The target is an ArsR family transcriptional regulator from Pseudomonadota.

Target sequence: MASADIAFDDAARCLAELGHPHRLQIFQLLIRAGDTGLAVGEIQRQLGIPKSTLAHHLAQLLAAGLMTQEREGRVQRCRIAAARASAFINFFVTGCEGLPGIEHLPV

Starting minibinder sequence: SSPGERIRELAIEIAARLRADGDEATAEAMERLARIAKEAEEEPDTEAIRRRRRREVLRIFADLA

Predicted structure:
Amino acid sequence: MASADIAFDDAARCLAELGHPHRLQIFQLLIRAGDTGLAVGEIQRQLGIPKSTLAHHLAQLLAAGLMTQEREGRVQRCRIAAARASAFINFFVTGCEGLPGIEHLPV
Amino acid sequence: SSPGERIRELAIEIAARLRADGDEATAEAMERLARIAKEAEEEPDTEAIRRRRRREVLRIFADLA
Repeated sequence: MASADIAFDDAARCLAELGHPHRLQIFQLLIRAGDTGLAVGEIQRQLGIPKSTLAHHLAQLLAAGLMTQEREGRVQRCRIAAARASAFINFFVTGCEGLPGIEHLPV
Repeated sequence: SSPGERIRELAIEIAARLRADGDEATAEAMERLARIAKEAEEEPDTEAIRRRRRREVLRIFADLA
């Protein structure tokens, strides 16, 4: 009985979203930033893309559960969704069987 | 098809589209994930092999040394 995993459909969605140059770069930046995360303006400056384009990509990552976004005063701060990102990475590490993710939330 | 085969096929499809758009580095990342998925079906599931695969995956997504 699995204690935690990522469903195949969720892993496929994560893969599809990360198969984009800007979204992959955002994901990489957020992993490197760790718990501190990055303000949206910091991400924009590093990517050098229009604000509306960035907002679109952030929305896609948020919908896939790969990052969170929190308001801190006048700033929107993005962080890796650590449990989901770890589960997605472990999906590949453990043979793409949908096991044994560290956290799994029932639907 | 098995979940691993389906994920590998998806990664390859994504990579092909990325190469057509000129996004070679991202395409290479997707191709490396496809190879990892294939090897994971064929290799023993030992702690040493899992550690190697984790390092490979993290290099793709985070370059975390």

All structures and binding outcomes described here were predicted by a model, and none was measured.

The first design introduced G4E/I7R into the binder, and computed binding went down sharply. Ile7, on helix 1, had nestled among the target's Phe8, Ala12, Leu15, Phe91 and Phe92, while Gly4 only grazed target Cys96. The variant could not be placed reliably on the target. Forcing a charged arginine into that nonpolar patch was the likelier cause, although the glutamate may have contributed. The starting sequence remained the working design, the base for further mutations.

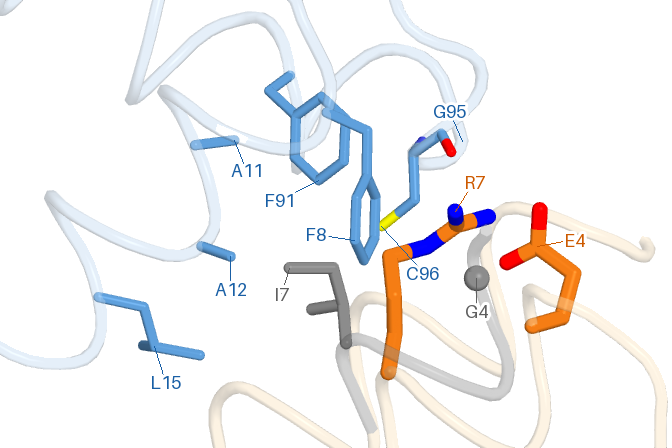
G4E/I7R laid onto the earlier pose near target Phe8, Leu15, Phe91 and Cys96, with old side chains gray, new ones orange and target residues blue. Each close-up shows one of several predicted models, with close polar atoms joined by dashes; the description keeps to bonds found in a majority of the models.

With L10V/F61V, computed binding fell far below that of the working design. The binder's Leu10 had rested on target Ala12 and Leu15, and its Phe61, on helix 3, had reached target Leu18, Leu24, Phe27 and Phe88. No dependable complex emerged, and the pair was dropped. Valine is shorter than either residue and less comfortable in a helix, so it may have left both sites underfilled.

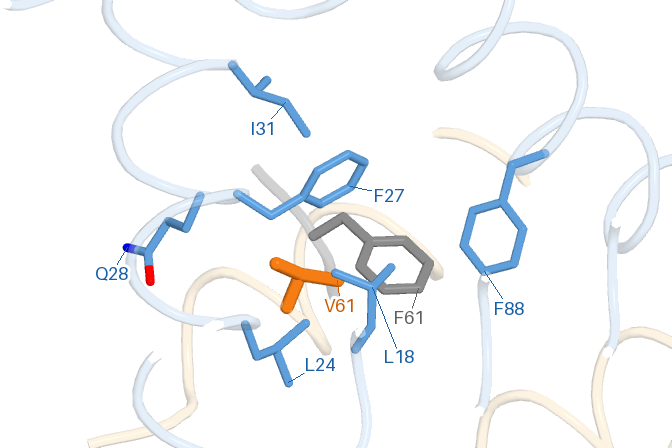
F61V beside target Leu18, Leu24, Phe27 and Phe88.

Next came G4L/A62L, and computed binding went up. On helix 1, Leu4 lay against target Gly95, offering a side chain where glycine had none. On helix 3, Leu62 kept alanine's contact with target Ile31 and added a hydrogen bond from its backbone to target Arg32. The binder's Arg6 also gained a salt bridge to target Asp5. Either leucine could have helped by extending the buried surface, and both entered the working design.

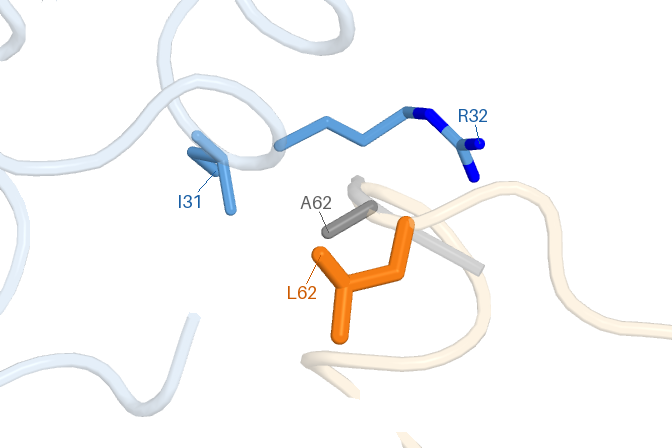
A62L beside target Ile31 and Arg32.

L33R/L58A sent computed binding steeply down. Leu33, on helix 2, had touched target Phe92, and Leu58, on helix 3, had met target Ile89 and Pro106. One mutation put a charge against a hydrophobic surface and the other removed most of a hydrophobic side chain. Either could explain why the model found no convincing placement, and neither was kept.

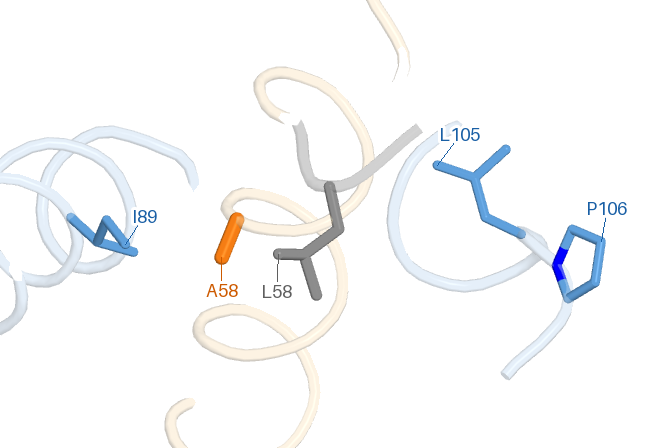
L58A near target Ile89, Leu105 and Pro106.

For L10A/L58R, computed binding went down by a large margin. The binder's Ala10 lost target Ala12 and only brushed Leu15. Its Arg58 exchanged nonpolar contact with target Ile89 and Pro106 for a hydrogen bond to the Pro106 backbone, and the salt bridge to target Asp5 disappeared. The new hydrogen bond apparently could not repay these losses, so the working design stood.

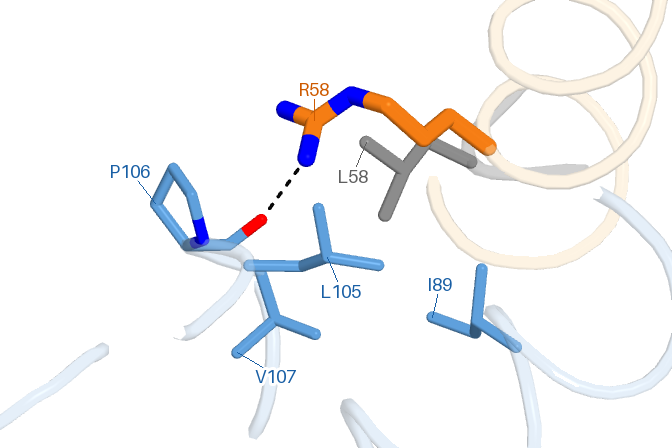
L58R near target Ile89, Leu105, Pro106 and Val107.

The design carrying D23E/L33F raised computed binding. Where the binder's Leu33 had met only target Phe92, Phe33 also reached Leu15 and Phe88, and nearby binder Ile36 gained contact with Phe92. In the binder's loop, Glu23 lay against target Pro21 just as aspartate had. The larger ring, well suited to an aromatic and aliphatic patch, was the more plausible source of the gain, though it was not tested alone. Both mutations were carried forward.

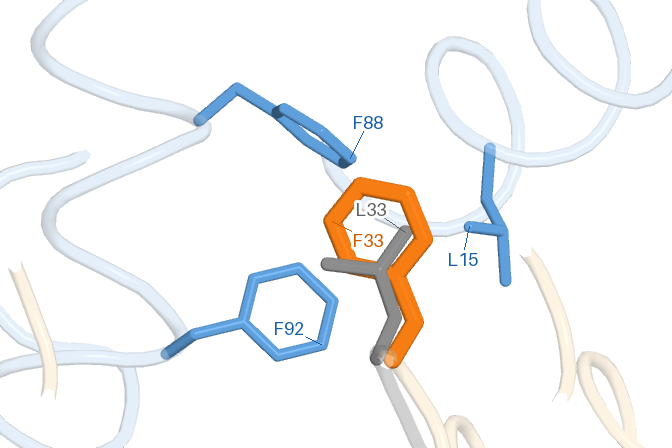
L33F with target Leu15, Phe88 and Phe92.

After L4F/T26K, computed binding dropped heavily. The binder's Leu4 had been lying on target Phe91 and Gly95, and its Thr26, on helix 2, sat against target Gly19, His20 and Pro21. A long, charged lysine may have fitted poorly so close to that turn, or the ring at position 4 may have crowded its site. With no trustworthy complex to inspect, the cause stayed open, and both were discarded.

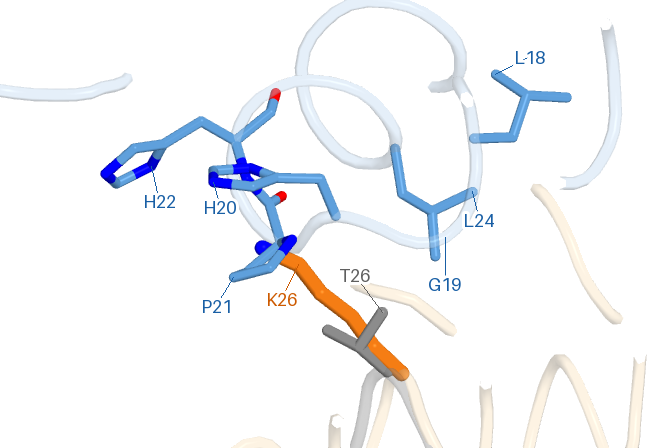
T26K laid onto the earlier pose near target Gly19, His20 and Pro21.

R6K/L10A brought computed binding down. On helix 1, Lys6 preserved arginine's contact with target Phe8 and formed a salt bridge with target Asp5, but Ala10 again gave up target Ala12 and scarcely reached Leu15. Binder Arg54 also lost its hydrogen bond to target Asn90. Every design that shortened Leu10 had fared worse, suggesting that its reach mattered, although each carried a second mutation. The pair was set aside.

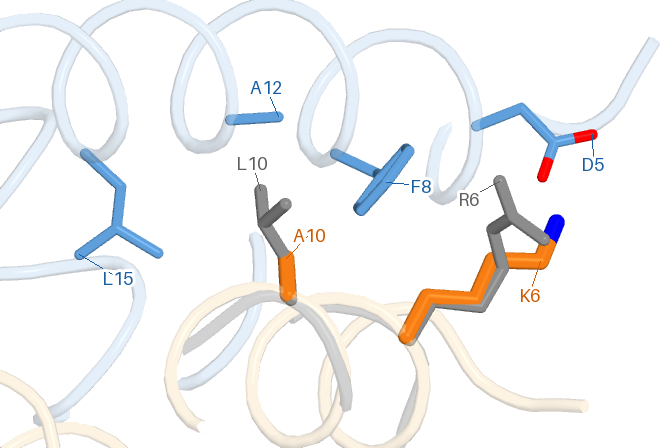
R6K/L10A with target Asp5, Phe8, Ala12 and Leu15.

L18Q/R50M left computed binding essentially unchanged. On helix 1, Gln18 replaced leucine's nonpolar contact with target Gly19 by a hydrogen bond to that residue's backbone. On helix 3, Met50 covered target Val93 and Thr94 as arginine had, hinting that a long side chain could serve there without a charge. Small gains and losses elsewhere may have cancelled, and the working design was retained.

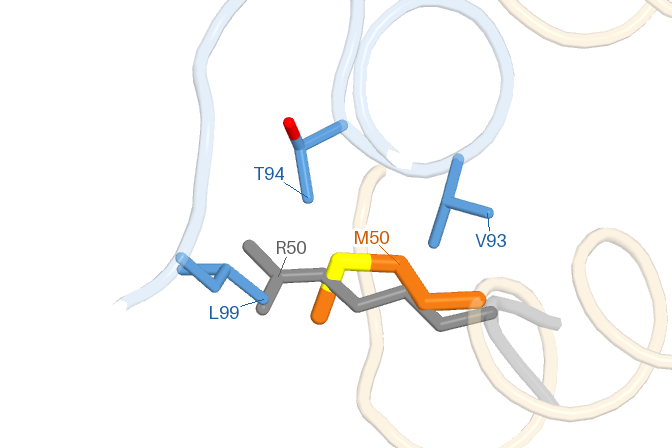
R50M near target Val93, Thr94 and Leu99.

When L18Y/D63E was tried, computed binding went down. The binder's Tyr18 spread across target Gly19, His20 and Pro21 and hydrogen-bonded to the Gly19 backbone, whereas leucine had touched Gly19 alone. Glu63, in the binder's tail, skimmed target Gln28 as lightly as aspartate had. The contacts did not explain the decline, and neither mutation was adopted.

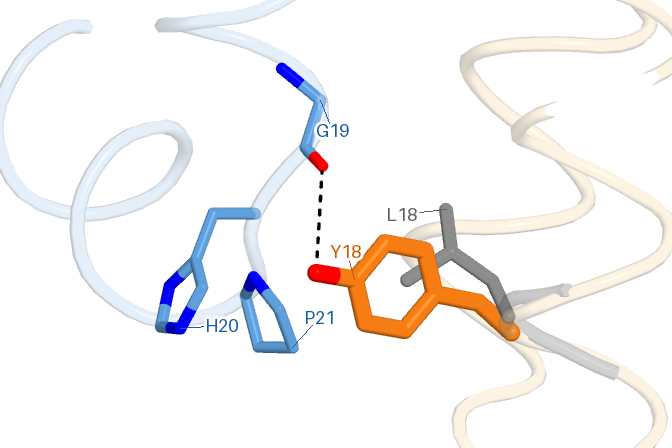
L18Y beside target Gly19, His20 and Pro21.

The pair I14M/R50Q lowered computed binding. On helix 1, Met14 kept isoleucine's contacts with target Leu15 and Ala16 and added Gly19, while binder Gln50 still lay on target Val93 and Thr94. No lost contact accounted for the result, although a flexible methionine generally costs more to hold still than an isoleucine. The working design kept Ile14 and Arg50.

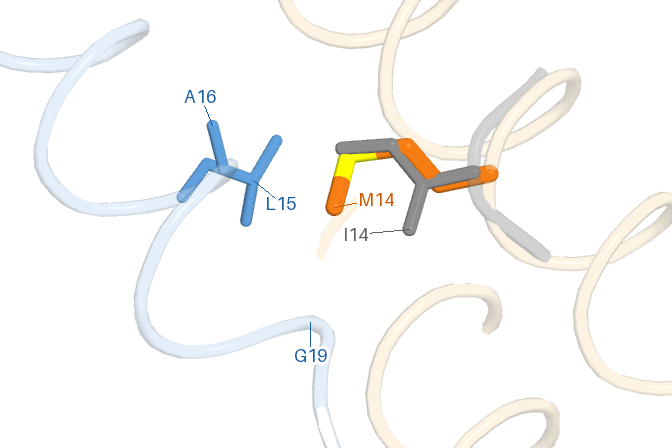
I14M with target Leu15, Ala16 and Gly19.

With M30F/A37V, both on helix 2, computed binding went far down. Phe30 added target Leu18 to methionine's contacts with Leu15 and Gly19, but Val37 lost alanine's hold on target Phe92. On helix 1, Pro3 and Leu4 came away from target Phe91, and Ile7 from target Ala11. Extra bulk on the middle helix may have shifted the way its neighbor was seated. This design was not pursued.

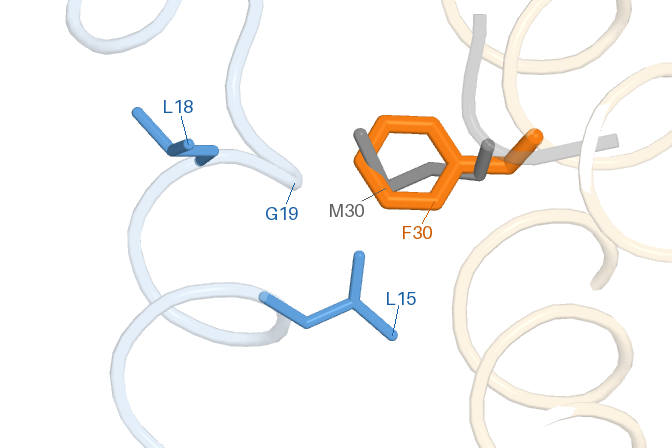
M30F with target Leu15, Leu18 and Gly19.

R6F/F61W caused a large fall in computed binding. The binder's Phe61 had been surrounded by target Leu18, Leu24, Phe27, Ile31, Phe88 and Ile89, and tryptophan may have been too big for that pocket. At binder position 6, beside target Phe8, phenylalanine removed the charge that could pair with target Asp5. The predicted complex was too uncertain to separate these explanations, and both mutations were left behind.

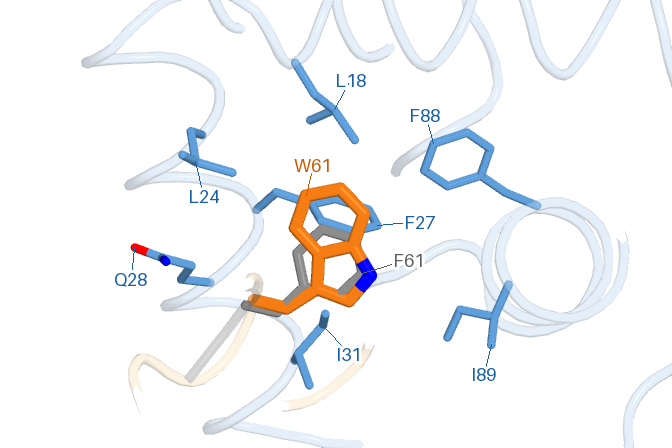
F61W among target Leu18, Leu24, Phe27, Ile31, Phe88 and Ile89.

In the L4Y/R50A design, computed binding went down markedly. The binder's Tyr4 stayed against target Phe91 and hydrogen-bonded to the backbones of Phe91 and Gly95. Its Ala50, however, hardly reached target Val93 and lost Thr94, and its Arg54 no longer bonded to target Asn90. Losing the long side chain at position 50 seemed the likelier cause, though tyrosine could have carried its own cost. The working design did not change.

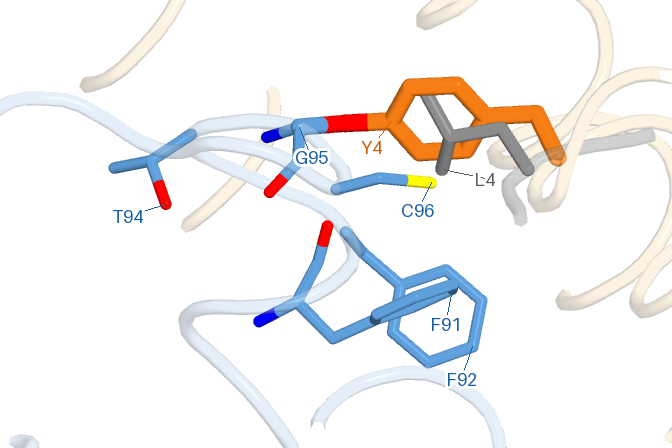
L4Y near target Phe91, Phe92, Gly95 and Cys96.

I36T/R50E drove computed binding a long way down. The binder's Ile36 had leaned on target Phe92, and its Arg50 on target Val93 and Thr94, but the variant had no reliable placement. Threonine offers an aromatic ring less nonpolar surface, and glutamate may be unwelcome near the end of a target helix, where backbone oxygens carry partial negative charge. Neither was retained.

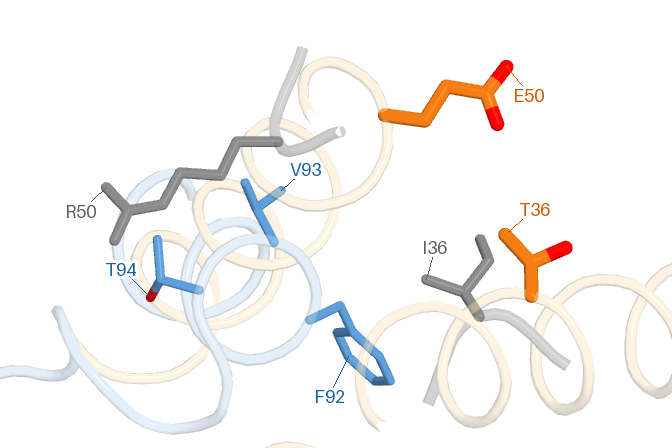
I36T/R50E laid onto the earlier pose near target Phe92, Val93 and Thr94.

With F61L/D63N, computed binding went up. The binder's Leu61 touched only target Phe27 and Ile89, a smaller footprint than phenylalanine's, while Asn63 settled against target Gln28, which aspartate had only grazed. Binder Leu62 regained target Ile31, and binder Arg53 added a hydrogen bond to the backbone of target Phe92. A smaller, helix-friendly leucine or a neutral tail residue may have let helix 3 sit more snugly. Both were kept.

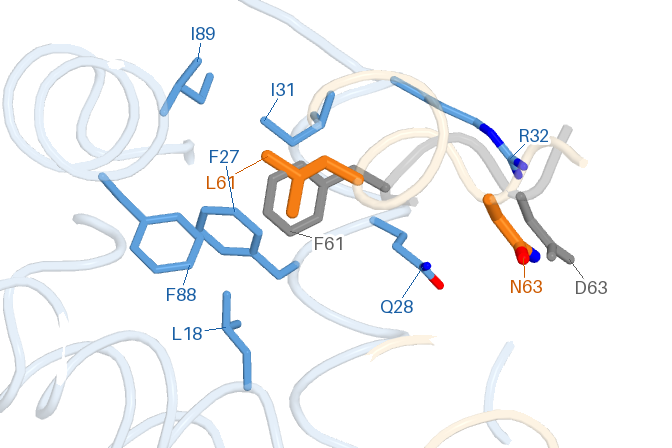
F61L/D63N with target Phe27, Gln28, Ile31 and Ile89.

That design was the best overall. It combined G4L/D23E/L33F/F61L/A62L/D63N, its computed binding was far above that of the start, and its interface was predicted with confidence.

Final sequence: SSPLERIRELAIEIAARLRADGEEATAEAMERFARIAKEAEEEPDTEAIRRRRRREVLRILLNLA

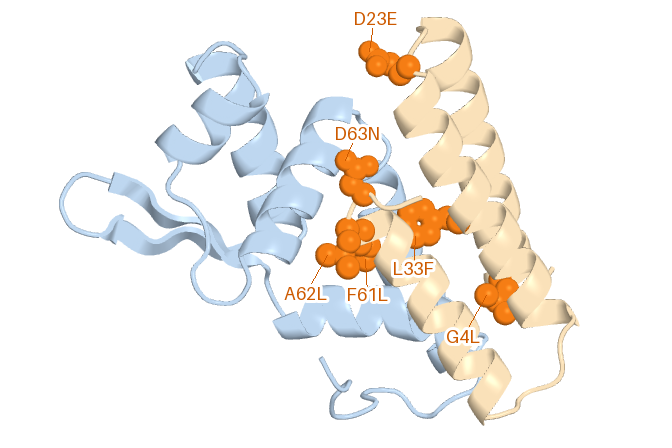
The whole final complex, with the target pale blue, the binder pale orange and side chains that differ from the start as orange spheres.

The predictions favored a binder that covered the target's hydrophobic surface around Leu15, Phe88, Phe91 and Phe92. The binder's Ile7, Leu10 and Ile14 supplied aliphatic side chains from helix 1, while helix 2 contributed a flexible Met30, an aromatic Phe33, Ile36 and a small Ala37. Leucines at binder positions 4 and 62 extended the interface, and a medium-sized Leu61, paired with a neutral Asn63, suited the region around target Phe27 and Gln28. At the rim, the favored binder had a positive residue at 6 near target Asp5, a long arginine or methionine at 50 over target Val93, and Arg53 bonding to the target's backbone.

Because mutations came in pairs, the lessons for single positions are inferences. The predictions disfavored charge at the binder's nonpolar positions 7, 33 and 58, shorter side chains at 10, 36, 50 and 58, added bulk at 26, 30 and 37, aromatic rings at 4, and valine or tryptophan at 61. They favored side chains sized to their sites, and extra contacts or hydrogen bonds alone did not ensure better computed binding.